Student: Which surface of the target, a yippee-like protein from Eumetazoa, does this minibinder cover?

The target: MVVRGYSATVSWELWTSRSPLIGPRMGRIFLEHIGGARLFSCASCDTVLTNRNELISTRFTGATGRAFLFNKVVNLNYSEVQDRVMLTGRHMVRDVSCKNCDTKLGWIYEFATEESQRYKEGRVILERALVTESDGIEEHMGN

The starting binder: QEEKEDKELIYIMAKRMLEMARNEKEKDKERFKTMFKLFLKLMKKYKNDPEAFKIFYDFIKKILKQ

Structure prediction before any mutation:
Amino acid sequence: MVVRGYSATVSWELWTSRSPLIGPRMGRIFLEHIGGARLFSCASCDTVLTNRNELISTRFTGATGRAFLFNKVVNLNYSEVQDRVMLTGRHMVRDVSCKNCDTKLGWIYEFATEESQRYKEGRVILERALVTESDGIEEHMGN
Amino acid sequence: QEEKEDKELIYIMAKRMLEMARNEKEKDKERFKTMFKLFLKLMKKYKNDPEAFKIFYDFIKKILKQ
């Protein structure tokens, strides 16, 4: 992919052309569009993952520190389901990683044993340190 | 101690899977399959435990009734 406005090396194209282990799978990532303003993107590769309207809570904790719970996140790969014991009880989760660069980003809650925790089922944790928040195109264009 | 927590999980999973079966929602099909795989893994771990077997038997009986 070549983005107009980038006059220098686009790191994604340069990275793939210089990394033989990544060769032919270059560039053709089928990414979903989520829309909205105030986007959250993978800190490693800038792949858009979600937006501020999907944010449910900022009061979670992951391996890298503070973590955010989102209602809907796109462009993820999912691990097999795992049994995980947390302070809020036993959960079944899958680790999630960026679909484009495979960096681990957080987890999805598949099942919560405690009734008070069922609201998390189907929702995704992204660790704050592993994502960046930026303005969406609509916000820039909308005056 | 782990055994007590695992058997509680077995019971809770069976109850929740029965709830999913009654609701018949498309999104619950995949969650049911995921939970059932884990349920079977736990049942294999406790295959000689009469309490775990009773939970499994009751679950199967109720599923077949639905």

Tutor: Its first two helices lie across strands bearing the target's Val81, Met92 and Phe111, flanked by Arg90, Arg94, Arg118 and Glu121. Every structure and binding effect here is a computed estimate, and nothing has been measured. We compare each variant with the baseline, the best design so far.

Student: What happens with E19Q+M35L?

Tutor: The prediction is essentially unchanged, so the baseline stays. On helix 1, Gln19 hydrogen-bonds to the target's Arg118 where Glu19 forms a salt bridge. On helix 2, Leu35 meets the target's Phe111 as methionine does. The binder's Arg31 also loses its salt bridge to Glu121.

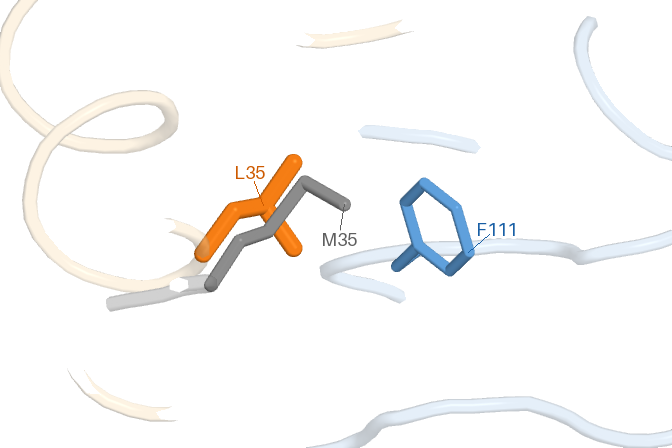
M35L beside Phe111, with the old side chain gray, the new one orange and target residues blue. Each close-up shows one of several predicted models, with close polar atoms joined by dashes; the discussion ignores those that don't recur across predictions.

Student: And M13V+R31H?

Tutor: That pair is expected to hurt. The binder's Met13 rests on the target's Phe111, and Arg31 pairs with Glu121. With both shortened, no reliable placement emerges, and either swap could be responsible.

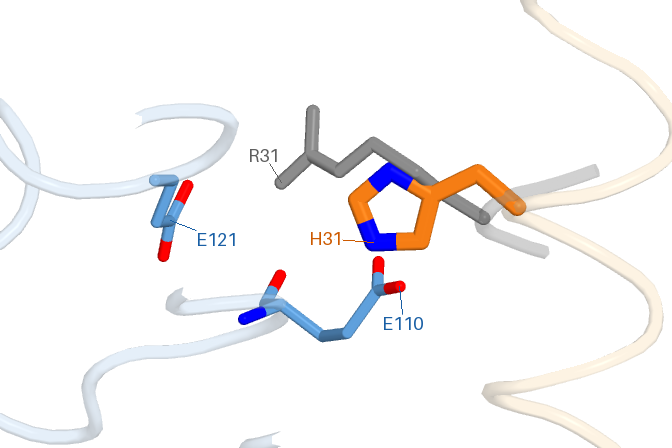
R31H near the target's Glu110 and Glu121, with the variant laid onto the earlier pose.

Student: What about L38H?

Tutor: It comes out ahead in the prediction and becomes the baseline. Leu38, on helix 2, touches the target's Val81 and Met92; histidine keeps Met92 and hydrogen-bonds to Asp83. The binder also shifts: Met13 reaches Met92 as Leu9 leaves it, and Arg31 and Thr34 meet the target's Glu110. The gain may owe something to that rearrangement.

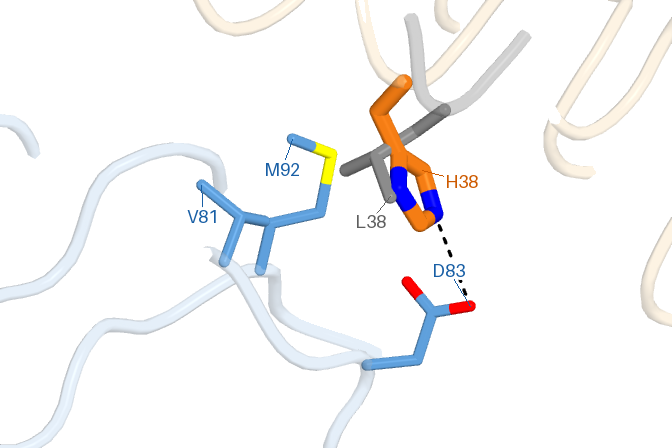
L38H with the target's Val81, Asp83 and Met92.

Student: How does R16Q fare?

Tutor: It scores far below the baseline, with no dependable pose. Arg16, on helix 1, lies against the target's Phe111, hydrogen-bonds to the backbone of Ala112 and Thr113, and pairs with Glu121, despite the like-charged Arg118 alongside. Glutamine probably lacks the reach and charge to do all that.

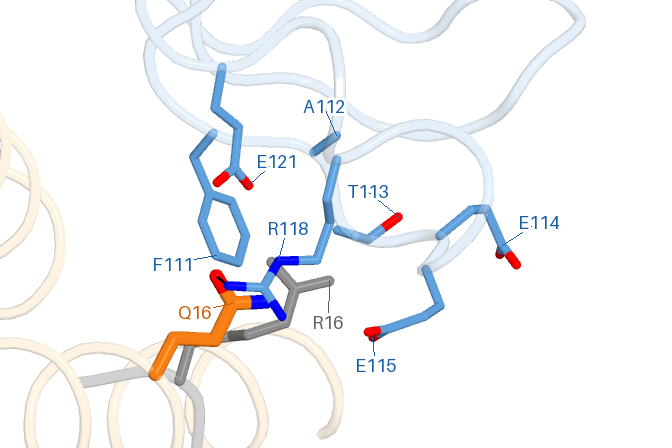
R16Q with target residues including Phe111, Ala112 and Glu121.

Student: And R16P+M35L?

Tutor: Weaker binding is predicted. Pro16 keeps only the contact with the target's Phe111, and proline tends to distort helices. In a shifted pose, Leu35 adds the target's Met92 and Glu110, while Arg31 stops leaning on Glu110. Losing Arg16 is the likelier cause, though the swaps come together.

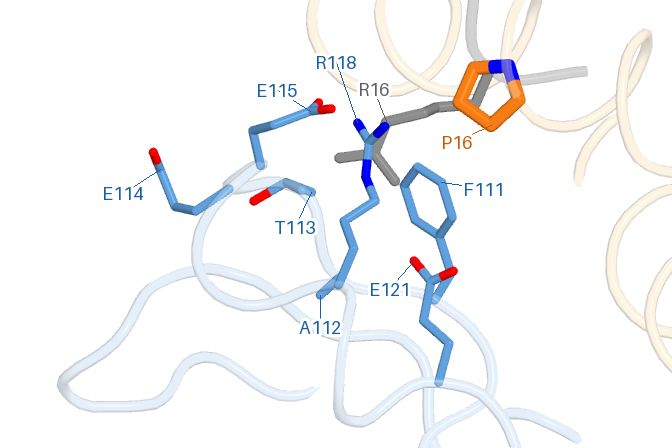
R16P with target residues including Phe111, Thr113 and Glu121.

Student: What does E5D+R16Y do?

Tutor: It falls behind in the prediction. Asp5 keeps Glu5's backbone hydrogen bond to the target's Arg90. Tyr16 lies against Phe111 and Arg118 and hydrogen-bonds to Glu121, but lacks arginine's charge and its bonds to the target backbone. The binder moves, separating its Leu9 from Phe111 and its Glu19 from Arg118.

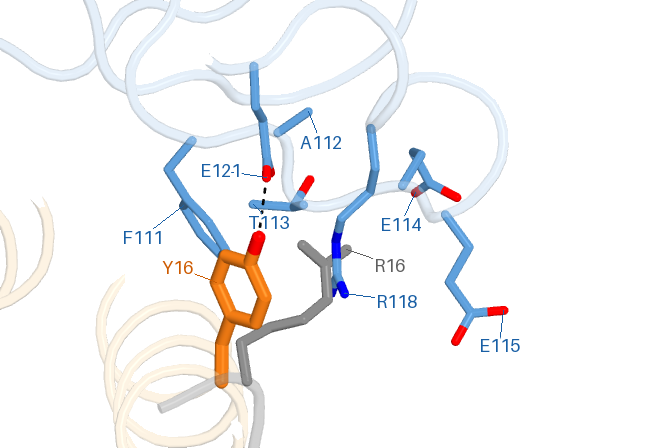
R16Y with target residues including Phe111, Arg118 and Glu121.

Student: How about H38F?

Tutor: It scores level with the baseline, so His38 stays. Phenylalanine gives up the hydrogen bond to the target's Asp83 and, in an adjusted pose, rests against Val81, Asp83 and Met92. Nonpolar contact can apparently stand in for that bond.

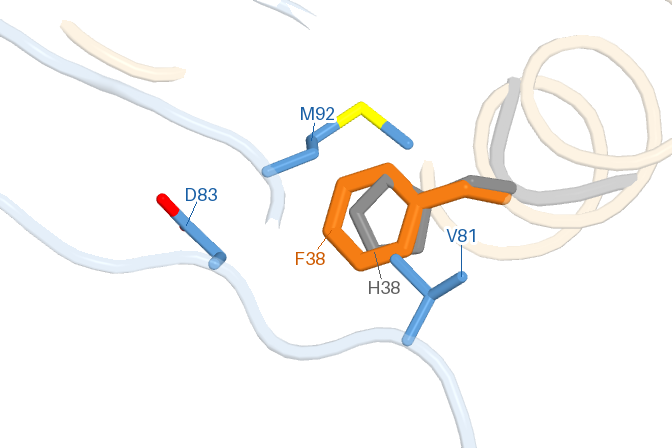
H38F with the target's Val81, Asp83 and Met92.

Student: And R16M?

Tutor: It is predicted to bind much more weakly, and its placement is uncertain. Methionine is long and flexible but cannot supply arginine's hydrogen bonds or its salt bridge to the target's Glu121, suggesting that length alone is insufficient.

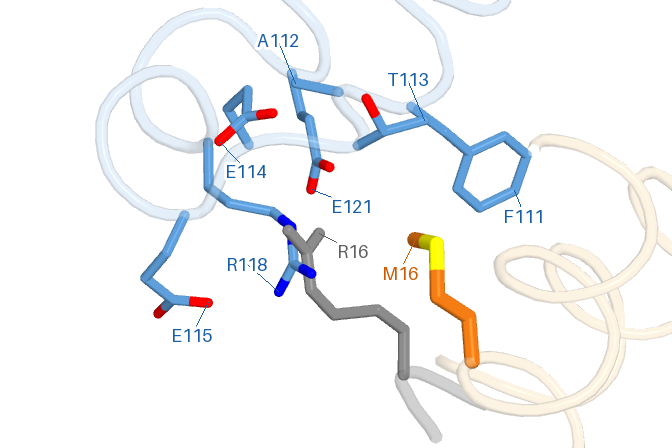
R16M with target residues including Phe111, Ala112 and Glu121.

Student: What happens with R31N?

Tutor: That swap is expected to hurt badly. The binder's Arg31 lies along the target's Glu110, hydrogen-bonds to its backbone and pairs with Glu121. Short, neutral asparagine makes no lasting contact, and the pose moves. This acidic spot seems to need a long, positive side chain.

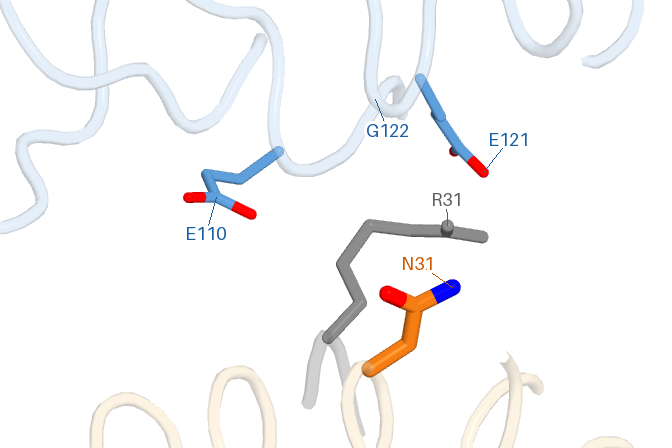
R31N with the target's Glu110, Glu121 and Gly122.

Student: And L9N?

Tutor: It scores below the baseline. Leu9, on helix 1, nestles against the target's Arg90 and Phe111, whereas asparagine only grazes them and Thr113. A polar amide is probably a poor replacement for that hydrophobic bulk.

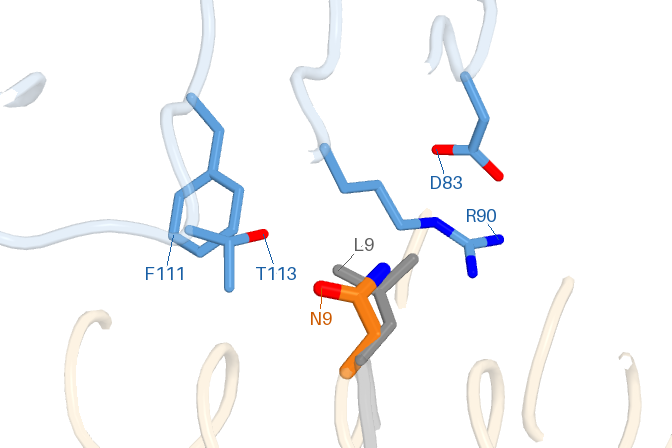
L9N with the target's Asp83, Arg90, Phe111 and Thr113.

Student: What about R16I?

Tutor: It comes out far behind in the prediction, without a trustworthy pose. Isoleucine's branched hydrocarbon offers nothing to the target's Glu121 or the backbone of Ala112 and Thr113, which plausibly explains the drop.

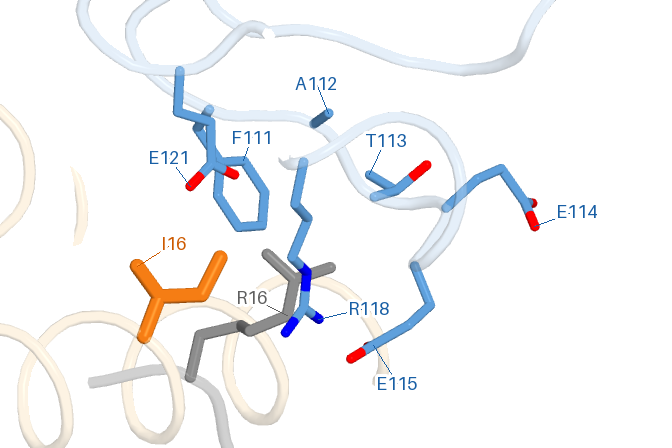
R16I with target residues including Ala112, Thr113 and Glu121.

Student: How does D6T+E19D fare?

Tutor: The pair is predicted to bind more weakly. The binder's Asp6 and Glu19 form salt bridges with the target's Arg90 and Arg118, respectively. Thr6 drops the charge, Asp19 shortens the reach, and each only brushes its arginine. Their shares of the loss cannot be separated.

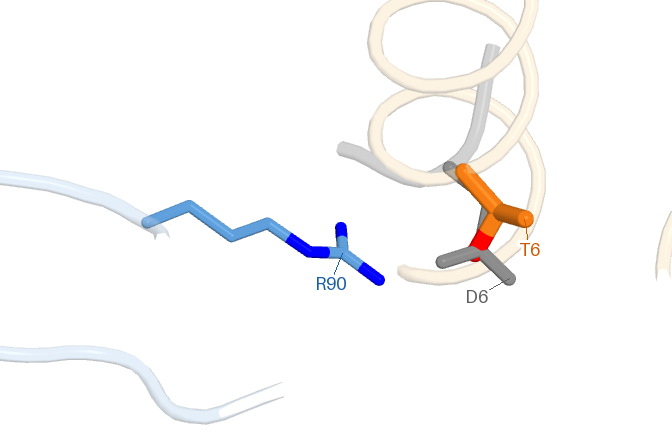
D6T beside the target's Arg90.

Student: And R31Y?

Tutor: It lands far below the baseline in the prediction, with no convincing placement. Tyrosine is large but cannot form arginine's salt bridge to the target's Glu121. Taken with asparagine, this suggests that neither bulk nor polarity replaces arginine here.

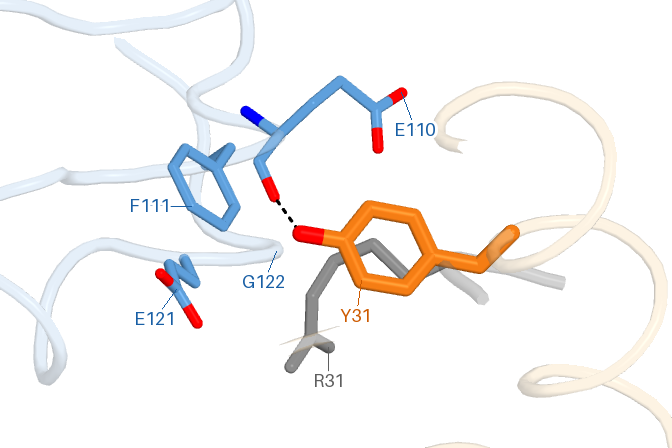
R31Y with the target's Glu110, Phe111, Glu121 and Gly122.

Student: What does E8R+H38V do?

Tutor: Tighter binding is predicted, and both swaps enter the baseline. Glu8, on helix 1, has no stable partner, while Arg8 pairs with the target's Glu114. Val38 loses the bond to Asp83 but touches Val81 and Met92. As the binder shifts, its Leu9 regains Met92 and its Arg16 adds a salt bridge to Glu115. Better charge matching may contribute, but neither swap is tested alone.

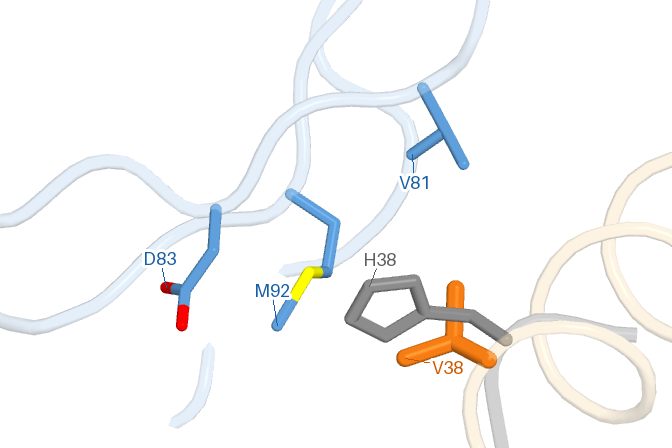
H38V with the target's Val81, Asp83 and Met92.

Student: And R16E?

Tutor: It is expected to hurt greatly, and no reliable pose remains. Arg16 now pairs with the target's Glu115 and Glu121. Glutamate would probably repel both, whatever attraction the target's Arg118 might offer.

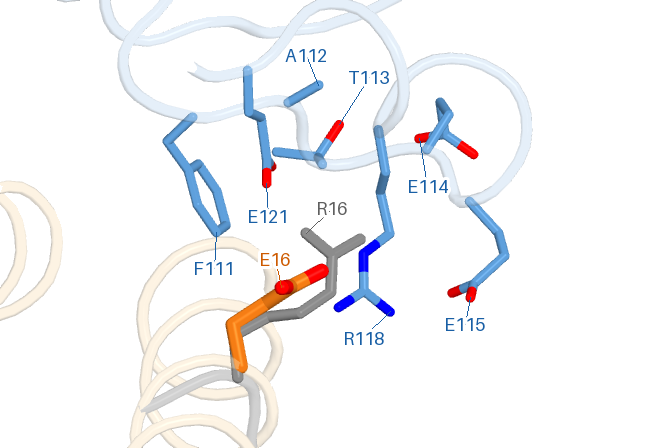
R16E near the target's Glu115, Arg118 and Glu121, with the variant laid onto the earlier pose.

Student: What about M43A?

Tutor: It scores above the baseline and is carried forward. Neither methionine nor alanine at this helix 2 position holds a contact with the target. The pose shifts, but the contacts don't explain the gain.

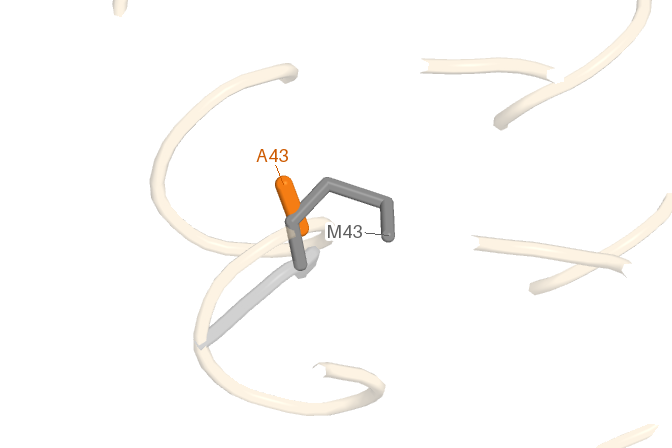
M43A, with no target residue close enough to be drawn.

Student: How does L9T+T34L fare?

Tutor: It comes out behind in the prediction. Thr9 hydrogen-bonds to the target's Arg90 but loses leucine's contacts with Met92 and Phe111. Leu34 keeps threonine's neighbors, the target's Val81, Arg94 and Glu110, but cannot hydrogen-bond to Arg94. Either loss could matter; the first echoes L9N.

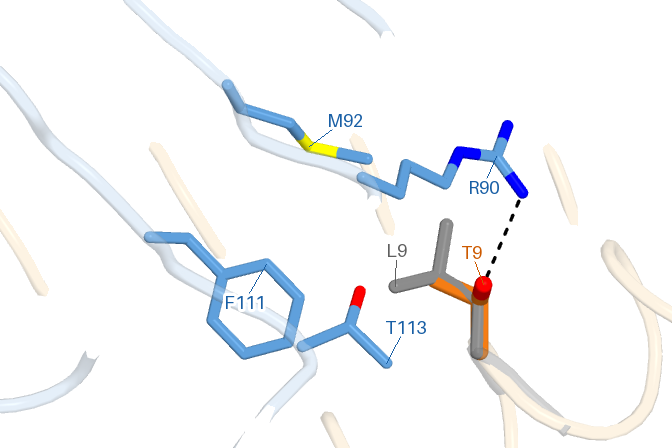
L9T with the target's Arg90, Met92, Phe111 and Thr113, the old binder laid onto the new pose.

Student: And I12L?

Tutor: It is expected to make little difference, so Ile12 stays. This helix 1 position trades the target's Phe111 for Thr113, and the binder's Lys37 reaches the target's Glu13. Meanwhile, the binder's Arg16 loses its bonds to Thr113 and Glu115, and Thr34 leaves Val81. The changes may roughly cancel.

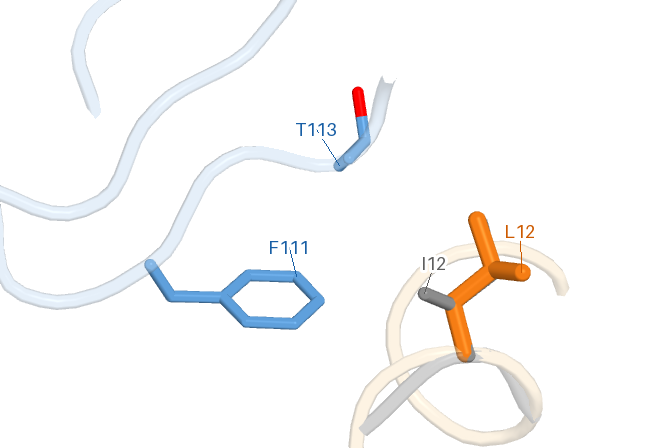
I12L with the target's Phe111 and Thr113, the old binder laid onto the new pose.

Student: Which design is best overall?

Tutor: The one carrying E8R+L38V+M43A relative to the start. It is predicted to bind far more tightly, with a confidently modelled interface.

Its sequence: QEEKEDKRLIYIMAKRMLEMARNEKEKDKERFKTMFKVFLKLAKKYKNDPEAFKIFYDFIKKILKQ

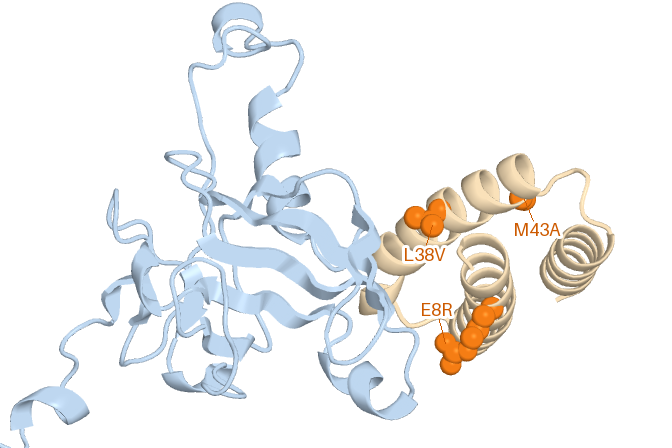
The final complex, target pale blue and binder pale orange, with side chains that differ from the start as orange spheres.

Student: So what does this target want from a binder?

Tutor: Above all, the predictions favor arginine at binder positions 16 and 31, pairing with the target's Glu121 and hydrogen-bonding to its backbone at Glu110, Ala112 and Thr113. Every variant replacing either scores lower, whether with polar, hydrophobic, aromatic or acidic side chains.

They also favor hydrophobic cover for the target's Phe111 and Met92, supplied by the binder's Leu9, Ile12, Met13, Met35 and Val38. Avoid small polar residues at position 9. Positions 12 and 38 are more accommodating, and Ala43 is preferred for unclear reasons.

Around the edge, the favored design sets its Asp6 against the target's Arg90, Glu19 against Arg118, Arg8 against Glu114 and Thr34 against Arg94. That evidence comes from paired swaps and is less certain, but it favors keeping these polar partners matched and long enough to meet.